Side-chain replacements in a nanobody against a DUF5133 protein

The target was a DUF5133 domain-containing protein from Streptomyces.

Target sequence, possibly a single domain: MLMAHPAVLTKLIEEYDALSKLDAHNGTPAVRQRLADVAYTLCVSTGTKDVDAALVAARHQLPGARPEDDSLLTA

Starting nanobody, numbered sequentially along the chain: QVQLQESGGGLVQPGGSLRLSCAASGDISDFLLMGWYRQSPGKQRELVATIRGSGRTNHVYSVKGRFTISRENAKNAWYLQMNSLKPEDTGVYYCHALFLREPDSWGQGTQVTVSS

Modelled complex:
């Protein structure tokens, strides 16, 4: 239970998604720096070494993950 | 929930090429990450390549320069172009899509066989 709080992970994923789309459309140095900071925080929060692994790990710690995982939660 | 279906696999000689497709049953506009994975007999499923919602890609070292992941939003599909195929690329290839507000999805797989 020493993992990041679900609300924190949700916020990080949402911010990463928004910044990455903003960067793809109208990237600035400030947007790229913030995106890098959020990606780093995602990696640290999930114990992963790259943002792709971080996104998977973070999303799977939240409600509504893989259907197989949902079926194992409670009865 | 979005359903995924792979296609484009087959039998090919070493050095040949194949193009895999992963078609989605619904809107993929909010995907966070899509990945191609492969599984050879007796081995664990392994990552091959990813593409993020932003369009940025990553490829594992063993396929870098030979495989290219891409997407076509107008067709709700992702692709894996596989060139310079080797026998060690043989396996079942699966697509996996991670979404912001939906359960992630796996396809059923398509067989790729590289043999002389």
């Amino acid at each position: 239970m020493l993992m990041a709080h679900p609300a924190v992970l949700t916020k990080l994923i949402e911010e990463y998604d928004a910044l990455s789309k903003l960067d793809a459309h109208n990237g600035t140095p400030a947007v790229r720096q913030r995106l890098a900071d959020v990606a780093y925080t995602l990696c640290v929060s999930t114990g992963t070494k790259d943002v792709d692994a971080a996104l998977v790990a973070a999303r799977h710690q939240l409600p509504g993950a893989r259907p197989e995982d949902d079926s194992l939660l409670t009865a | 929930q979005v359903q995924l279906q792979e296609s484009g696999g087959g039998l090919v000689q070493p050095g040949g090429s194949l193009r895999l497709s992963c078609a989605a049953s619904g809107d993929i506009s909010d995907f966070l990450l899509m990945g191609w994975y492969r599984q050879s007999p007796g081995k664990q499923r392994e990552l091959v390549a990813t593409i993020r919602g932003s369009g940025r890609t990553n490829h594992v070292y063993s396929v870098k320069g030979r495989f290219t992941i891409s997407r076509e939003n107008a067709k709700n599909a992702w692709y894996l172009q596989m060139n310079s195929l080797k026998p060690e690329d043989t396996g079942v290839y699966y697509c996996h899509a991670l979404f912001l507000r939906e359960p992630d999805s796996w396809g059923q797989g398509t067989q790729v066989t590289v043999s002389s």

All structures and effects on binding described here were computed predictions, not measurements.

Step 1. The replacement L33H altered a leucine in the binder's CDR1 that lay against Asp52, on a target helix. The variant seemed, in the prediction, to bind less strongly than the starting design, which remained the working design. Histidine kept the contact and added a hydrogen bond to Asp52. That bond apparently did not repay the cost of putting a rigid, polar ring where leucine had fitted.

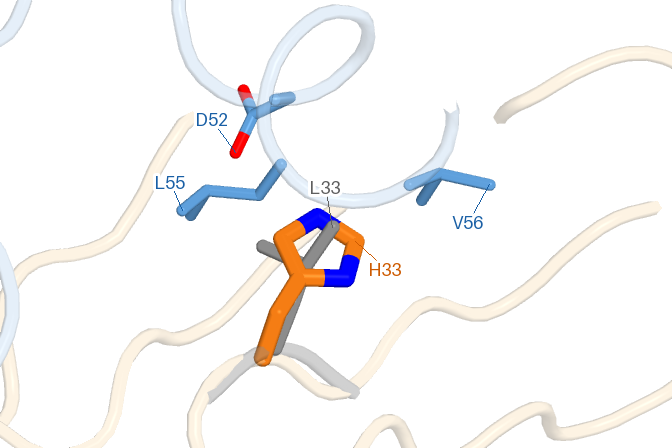
L33H beside target Asp52, Leu55 and Val56, with the old side chain gray, the new one orange and target residues blue. Dashes in these pictures mark polar contacts in a single prediction; only those that persist from model to model count as bonds in the text.

Step 2. L33Y exchanged the same leucine, next to target Asp52, for tyrosine. It amounted to a large downgrade in predicted binding and was dropped. The variant could not be placed reliably on the target, so its contacts were unknown, but the ring may have been too bulky for the site.

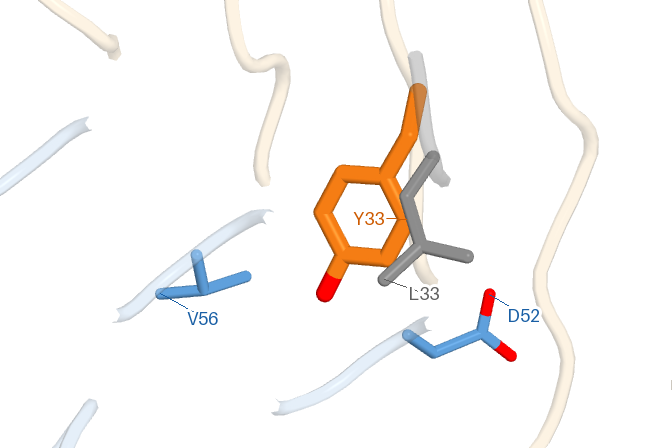
L33Y with target Asp52 and Val56.

Step 3. R52D reversed the charge of the binder's Arg52, in CDR2, which rested against target Tyr16 and formed a salt bridge with target Asp52. Set against the working design, the variant was a far weaker predicted binder. No dependable arrangement of the complex emerged. The replacement presumably traded an attractive ion pair for repulsion between carboxylates.

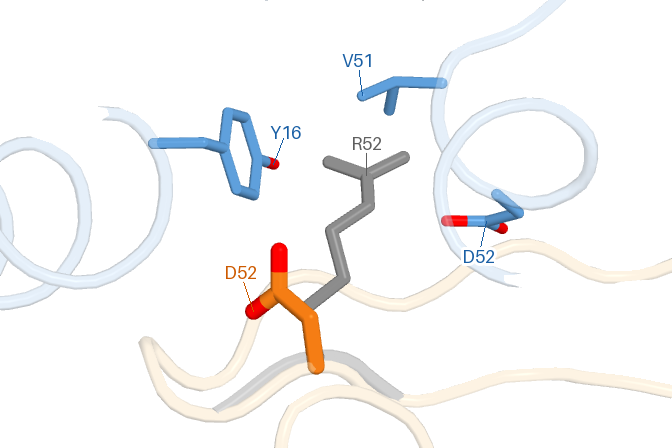
R52D, superposed on the earlier design's pose, with target Tyr16, Val51 and Asp52.

Step 4. R56S shortened another CDR2 arginine, which formed a salt bridge with target Asp23. The variant appeared to bind more strongly in the model and became the working design. Ser56 made no persistent contact with the target, so the contacts did not explain the gain. An exposed salt bridge can be worth little once the costs of shedding water and immobilizing a long side chain are paid, and this may have been such a case.

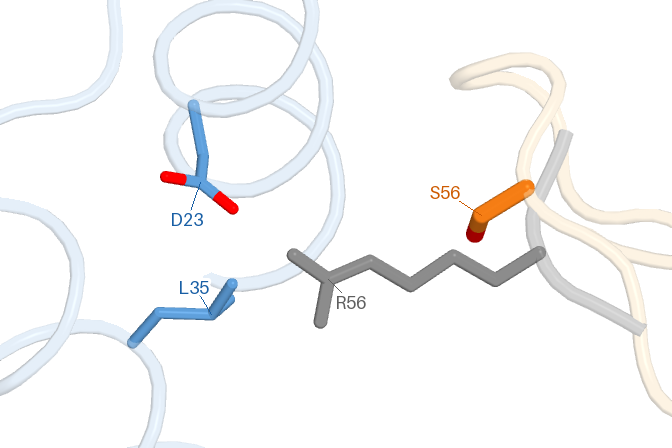
R56S with target Asp23 and Leu35.

Step 5. R101Y, in CDR3, replaced an arginine that was ion-paired with Glu14 on a target helix. It was best regarded as neutral for predicted binding, and the working design kept arginine. Tyrosine hydrogen-bonded to Glu14, while the binder's Asp104 settled against target His60. A neutral donor could apparently stand in for a positive charge here.

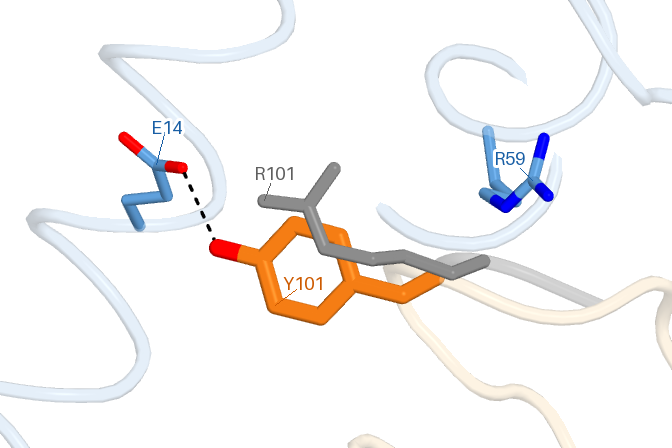
R101Y with target Glu14 and Arg59.

Step 6. F31R put arginine in place of a CDR1 phenylalanine that only grazed target Asp17. Compared with the working design, the variant was a much weaker binder in the calculation. Arg31 found no lasting partner on the target, not even that aspartate. So small a change in contacts did not account for the loss; phenylalanine may instead have supported the shape of the binder's loop.

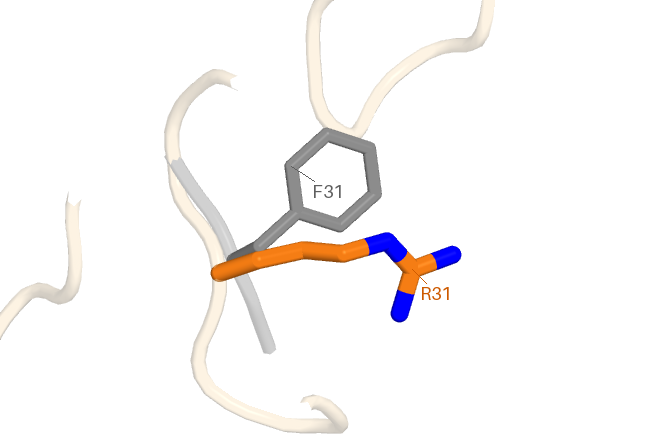
The F31R site, with no target residue near enough to be drawn.

Step 7. S54L enlarged a CDR2 serine that sat against Ser20 and Lys21 on a target helix. The variant was predicted to bind far less strongly than the working design. The modelling gave no trustworthy bound position. Serine probably suited this close approach to a polar surface, where a branched hydrocarbon would be hard to accommodate.

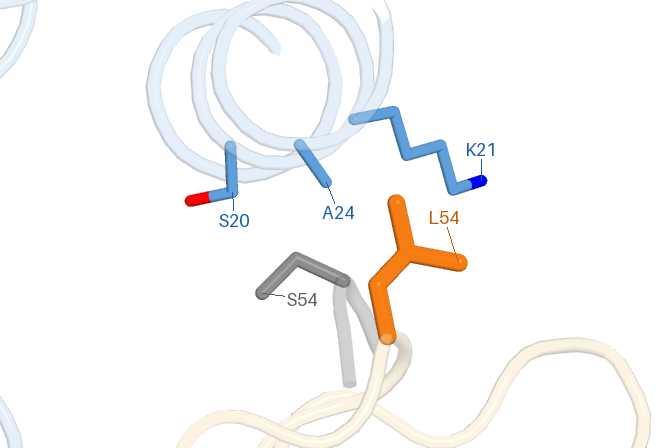
S54L with target Ser20, Lys21 and Ala24.

Step 8. F31M and L32P were made together in CDR1, where Phe31 brushed target Asp17 and Leu32 lay against Ile13 and Asp17. The pair counted as a severe downgrade in computed binding. Met31 still brushed Asp17, and Pro32 kept Asp17 but lost Ile13. The binder's Leu33 gained contact with Leu55 and its Asn58 a hydrogen bond to target Asp52, while the backbone of Phe99 lost its bond to target Arg59. Proline may have reshaped the loop and shifted the binder, though neither replacement was tested alone.

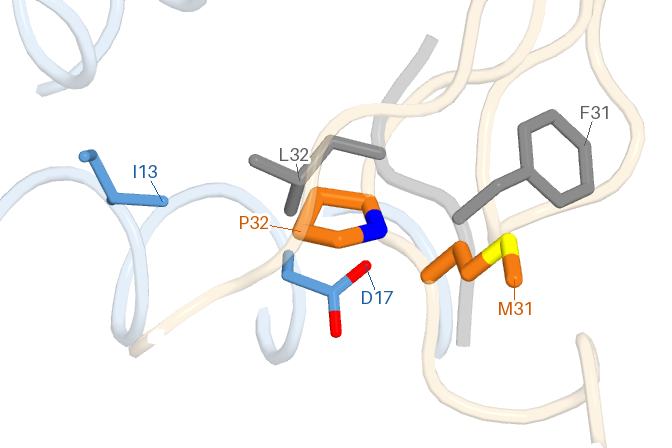
L32P and F31M with target Ile13 and Asp17.

Step 9. L33V and R101M changed the leucine beside target Asp52 and the arginine paired with target Glu14. Relative to the working design, this variant was a far weaker predicted binder. Val33 hardly reached Asp52, and Met101 left Glu14 and merely skimmed Arg59, although the binder's Asp104 gained contact with His60. Valine was perhaps too short, and methionine lacked the donor group shared by arginine and tyrosine. Either could have caused the loss.

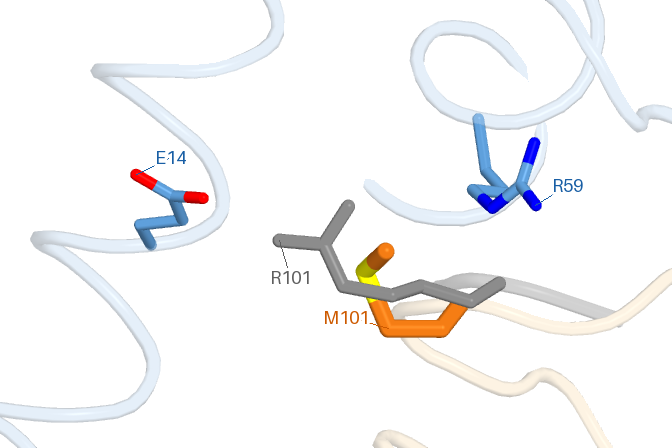
R101M with target Glu14 and Arg59.

Step 10. L32I was combined with L100Y in CDR3. Leu32 touched target Ile13 and Asp17, while Leu100 touched Ile13 and Glu14 and hydrogen-bonded through its backbone to Arg59. The variant seemed to bind much less strongly in the model. Ile32 kept Ile13 and exchanged Asp17 for Leu55 and Arg59. Tyr100 retained the leucine's contacts and added a hydrogen bond to Asp17, and the binder's Asp104 again met His60. These richer contacts did not explain the result, although reshaping both residues around Ile13 may have strained the fit.

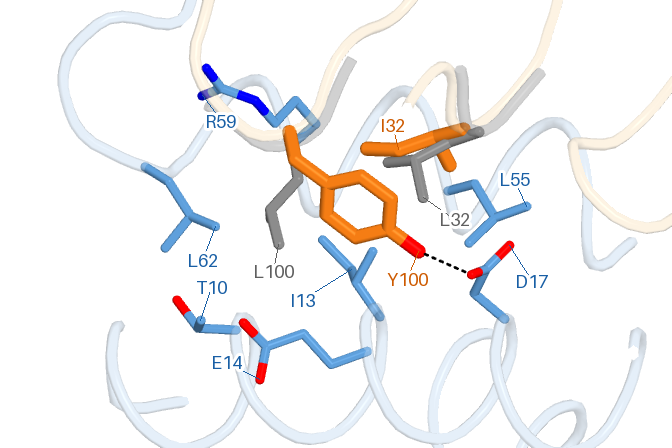
L100Y and L32I with target residues including Ile13, Glu14, Asp17, Leu55 and Arg59.

Step 11. L33F introduced phenylalanine at the leucine adjoining target Asp52. This represented a major downgrade in predicted binding, and no credible complex was obtained. Since phenylalanine lacks tyrosine's hydroxyl yet fared similarly, ring size or shape was the likelier difficulty. Together with the milder loss for the smaller histidine, this suggested a space matched to leucine.

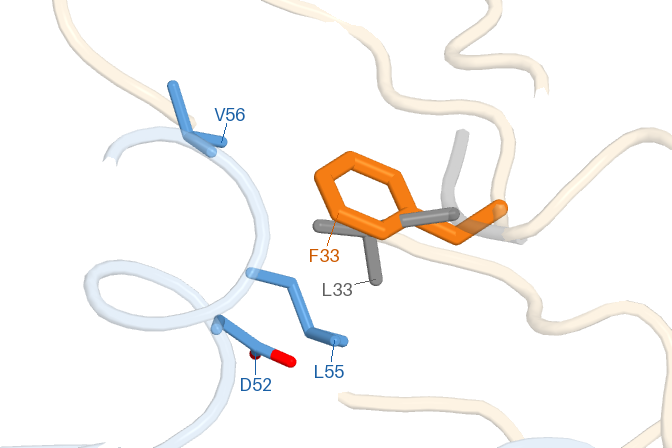
L33F with target Asp52, Leu55 and Val56.

Step 12. R52Y substituted tyrosine for the binder arginine that formed a salt bridge with target Asp52. Set beside the working design, the variant was a far weaker binder by prediction. Its position on the target was left uncertain. Tyrosine had sufficed opposite Glu14, but this site seemed to need arginine's charge or flexible reach, which neither tyrosine nor aspartate supplied.

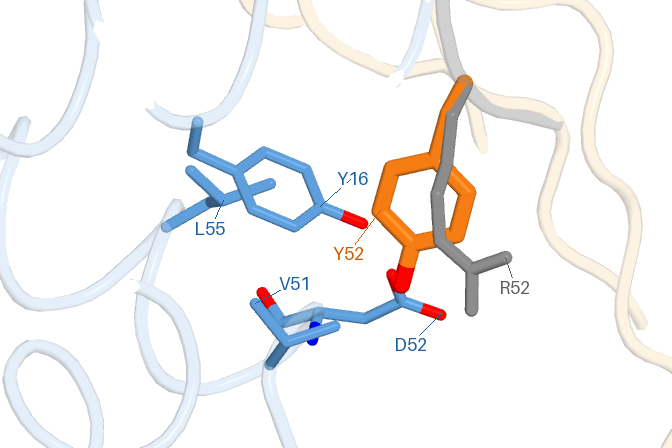
R52Y, superposed on the earlier design's pose, with target Tyr16, Val51, Asp52 and Leu55.

Step 13. D104F replaced a CDR3 aspartate that hydrogen-bonded to target His60 and formed a salt bridge with Arg66, in a target loop. The variant was expected to bind far less strongly than the working design. Phe104 lay against His60, Ala65 and Arg66 but made no polar bonds. Nonpolar contact was apparently a poor substitute among these polar groups.

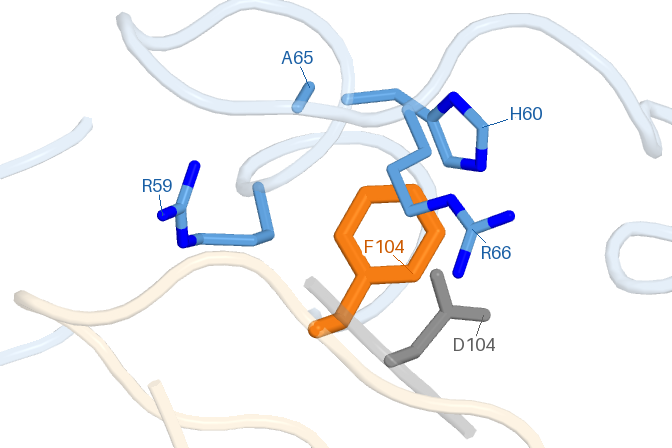
D104F with target Arg59, His60, Ala65 and Arg66.

Step 14. T50V altered a CDR2 threonine that both touched and hydrogen-bonded to target Asp52. The replacement was a downgrade in modelled binding and was not kept. Val50 lost the bond and made only marginal contact. Because valine is nearly threonine's shape, with a methyl in place of the hydroxyl, the loss pointed to that hydroxyl as a useful partner for the carboxylate.

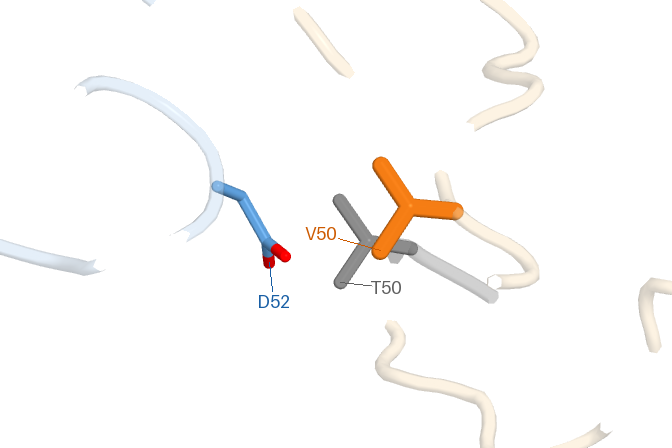
T50V with target Asp52.

Step 15. E102T and D104S removed two acidic side chains from CDR3. Glu102 bonded through its backbone to target Arg59, and Asp104 engaged His60 and Arg66. Set against the working design, the variant was a stronger predicted binder and took its place, retaining R56S. Thr102 preserved the backbone bond, while Ser104 gave up the salt bridge and the bond to His60 for a backbone hydrogen bond with Arg66 and a hydrogen bond to Asp69. The binder's His96 also met and hydrogen-bonded to Asp69, and its Pro103 came against Arg66. Shedding negative charge may have let the acidic stretch around Asp69 approach, but the credit belonged to the pair.

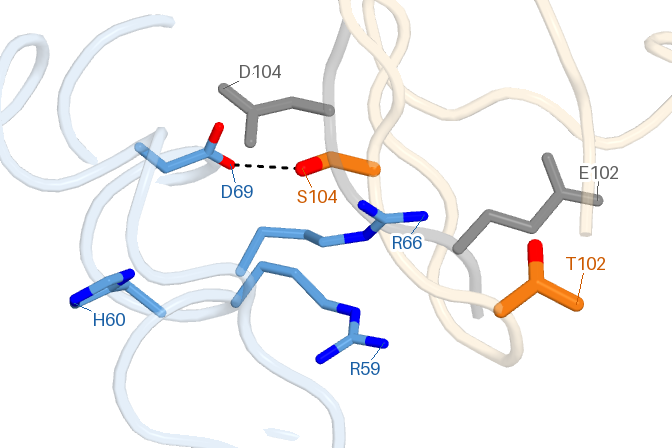
D104S and E102T with target Arg59, His60, Arg66 and Asp69.

Step 16. S54Q in CDR2 was paired with F99R in CDR3. Ser54 adjoined target Ser20 and Lys21, and Phe99 made a backbone hydrogen bond to Arg59. The variant appeared to bind far less strongly in the prediction. Gln54 kept the serine's contacts and extended to Ala24, Arg99 kept the backbone bond, and the binder's His96 lost its close fit against Asp69. Crowding at position 54 would have agreed with the leucine result, but a positive charge near Arg59 could also have been responsible.

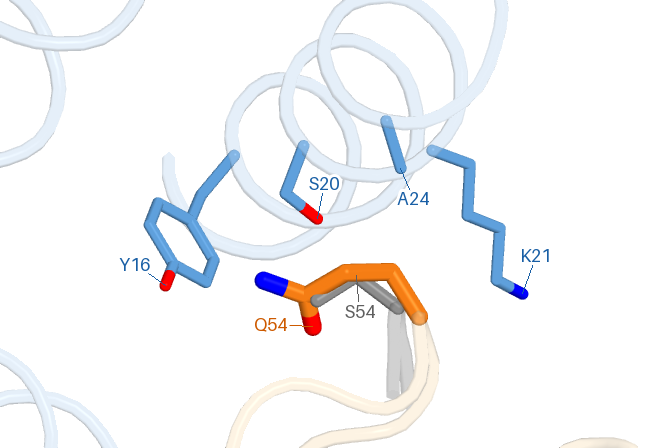
S54Q with target Tyr16, Ser20, Lys21 and Ala24.

Step 17. F31Y and S104I changed the phenylalanine at the fringe of target Asp17 and the serine bonded to Arg66 and Asp69. Together they were a steep downgrade in predicted binding. Tyr31 remained peripheral, whereas Ile104 lay against Arg59 and His60 without the serine's bonds. The binder's His96 parted from Asp69, and its Pro103 from Arg66. This implicated a hydrophobic residue at position 104, as in step 13, although Tyr31 may have contributed.

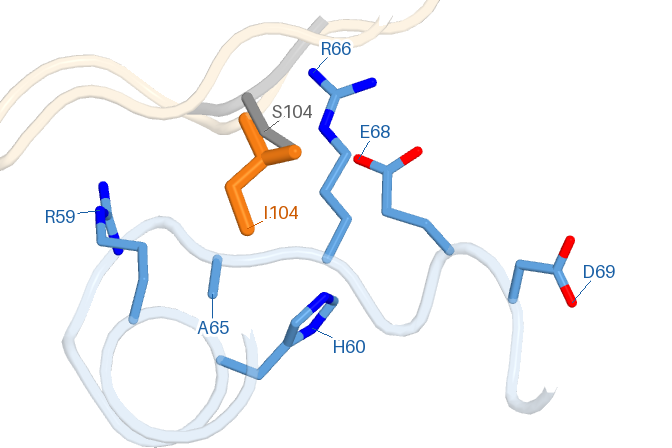
S104I with target Arg59, His60, Ala65, Arg66, Glu68 and Asp69.

Step 18. L100D placed aspartate at the CDR3 leucine that covered target Thr10, Ile13 and Glu14 and bonded through its backbone to Arg59. Compared with the working design, the variant was a much weaker predicted binder and was discarded. No binding geometry could be assigned with confidence. A carboxylate here would probably have forfeited hydrophobic contact with Ile13 and been repelled by Glu14.

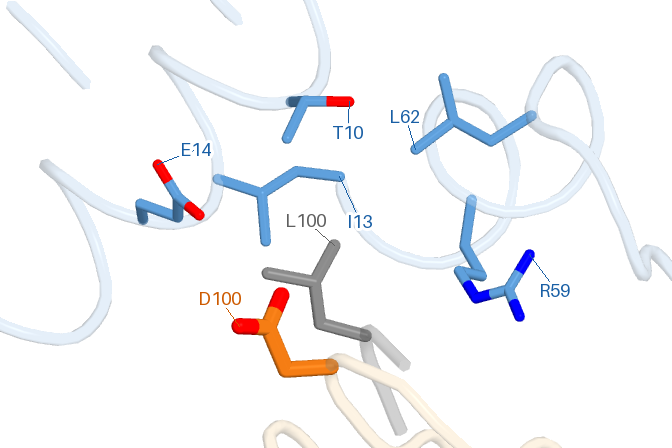
L100D, superposed on the earlier design's pose, with target Thr10, Ile13, Glu14, Arg59 and Leu62.

The best design overall was that of step 15, carrying R56S, E102T and D104S. It was predicted to bind far better than the starting nanobody, with a confidently modelled interface.

Final sequence: QVQLQESGGGLVQPGGSLRLSCAASGDISDFLLMGWYRQSPGKQRELVATIRGSGSTNHVYSVKGRFTISRENAKNAWYLQMNSLKPEDTGVYYCHALFLRTPSSWGQGTQVTVSS

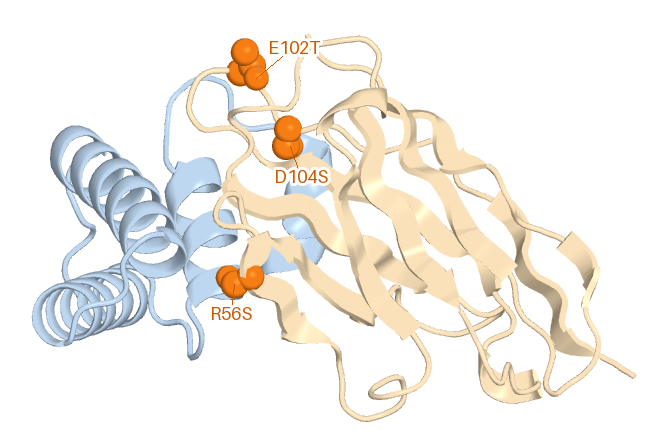
The whole final complex, with the target pale blue, the binder pale orange and side chains differing from the start shown as orange spheres.

The predictions favored a binder that met target Asp52 with a positive charge from Arg52, a hydroxyl from Thr50 and the aliphatic side chain of Leu33. Leucines also covered the target's hydrophobic helical surfaces, Leu32 and Leu100 at Ile13, and Leu98 at Leu55 and Val56, although Leu98 was never varied. The binder's backbone at positions 99, 100 and 102 held target Arg59, and position 101 offered Glu14 a hydrogen-bond donor, either arginine or tyrosine.

Near target Arg66 and Asp69, the predictions preferred the small, neutral, polar pair Thr102 and Ser104. In the final model the binder's His96 and framework Trp106 also hydrogen-bonded to Asp69 and joined its Tyr37 against target Leu72. In CDR2, serine was favored at position 54 and preferred to arginine at 56, and Phe31 in CDR1 was best left alone despite its slight contact.

The predictions argued against rings at position 33, loss of the arginine at 52 or the hydroxyl at 50, bulk at 54, an acid at 100 and large hydrophobic side chains at 104. Extra contacts alone were a poor guide, and side chains that fitted the available space and suited the neighbouring polar groups generally fared better.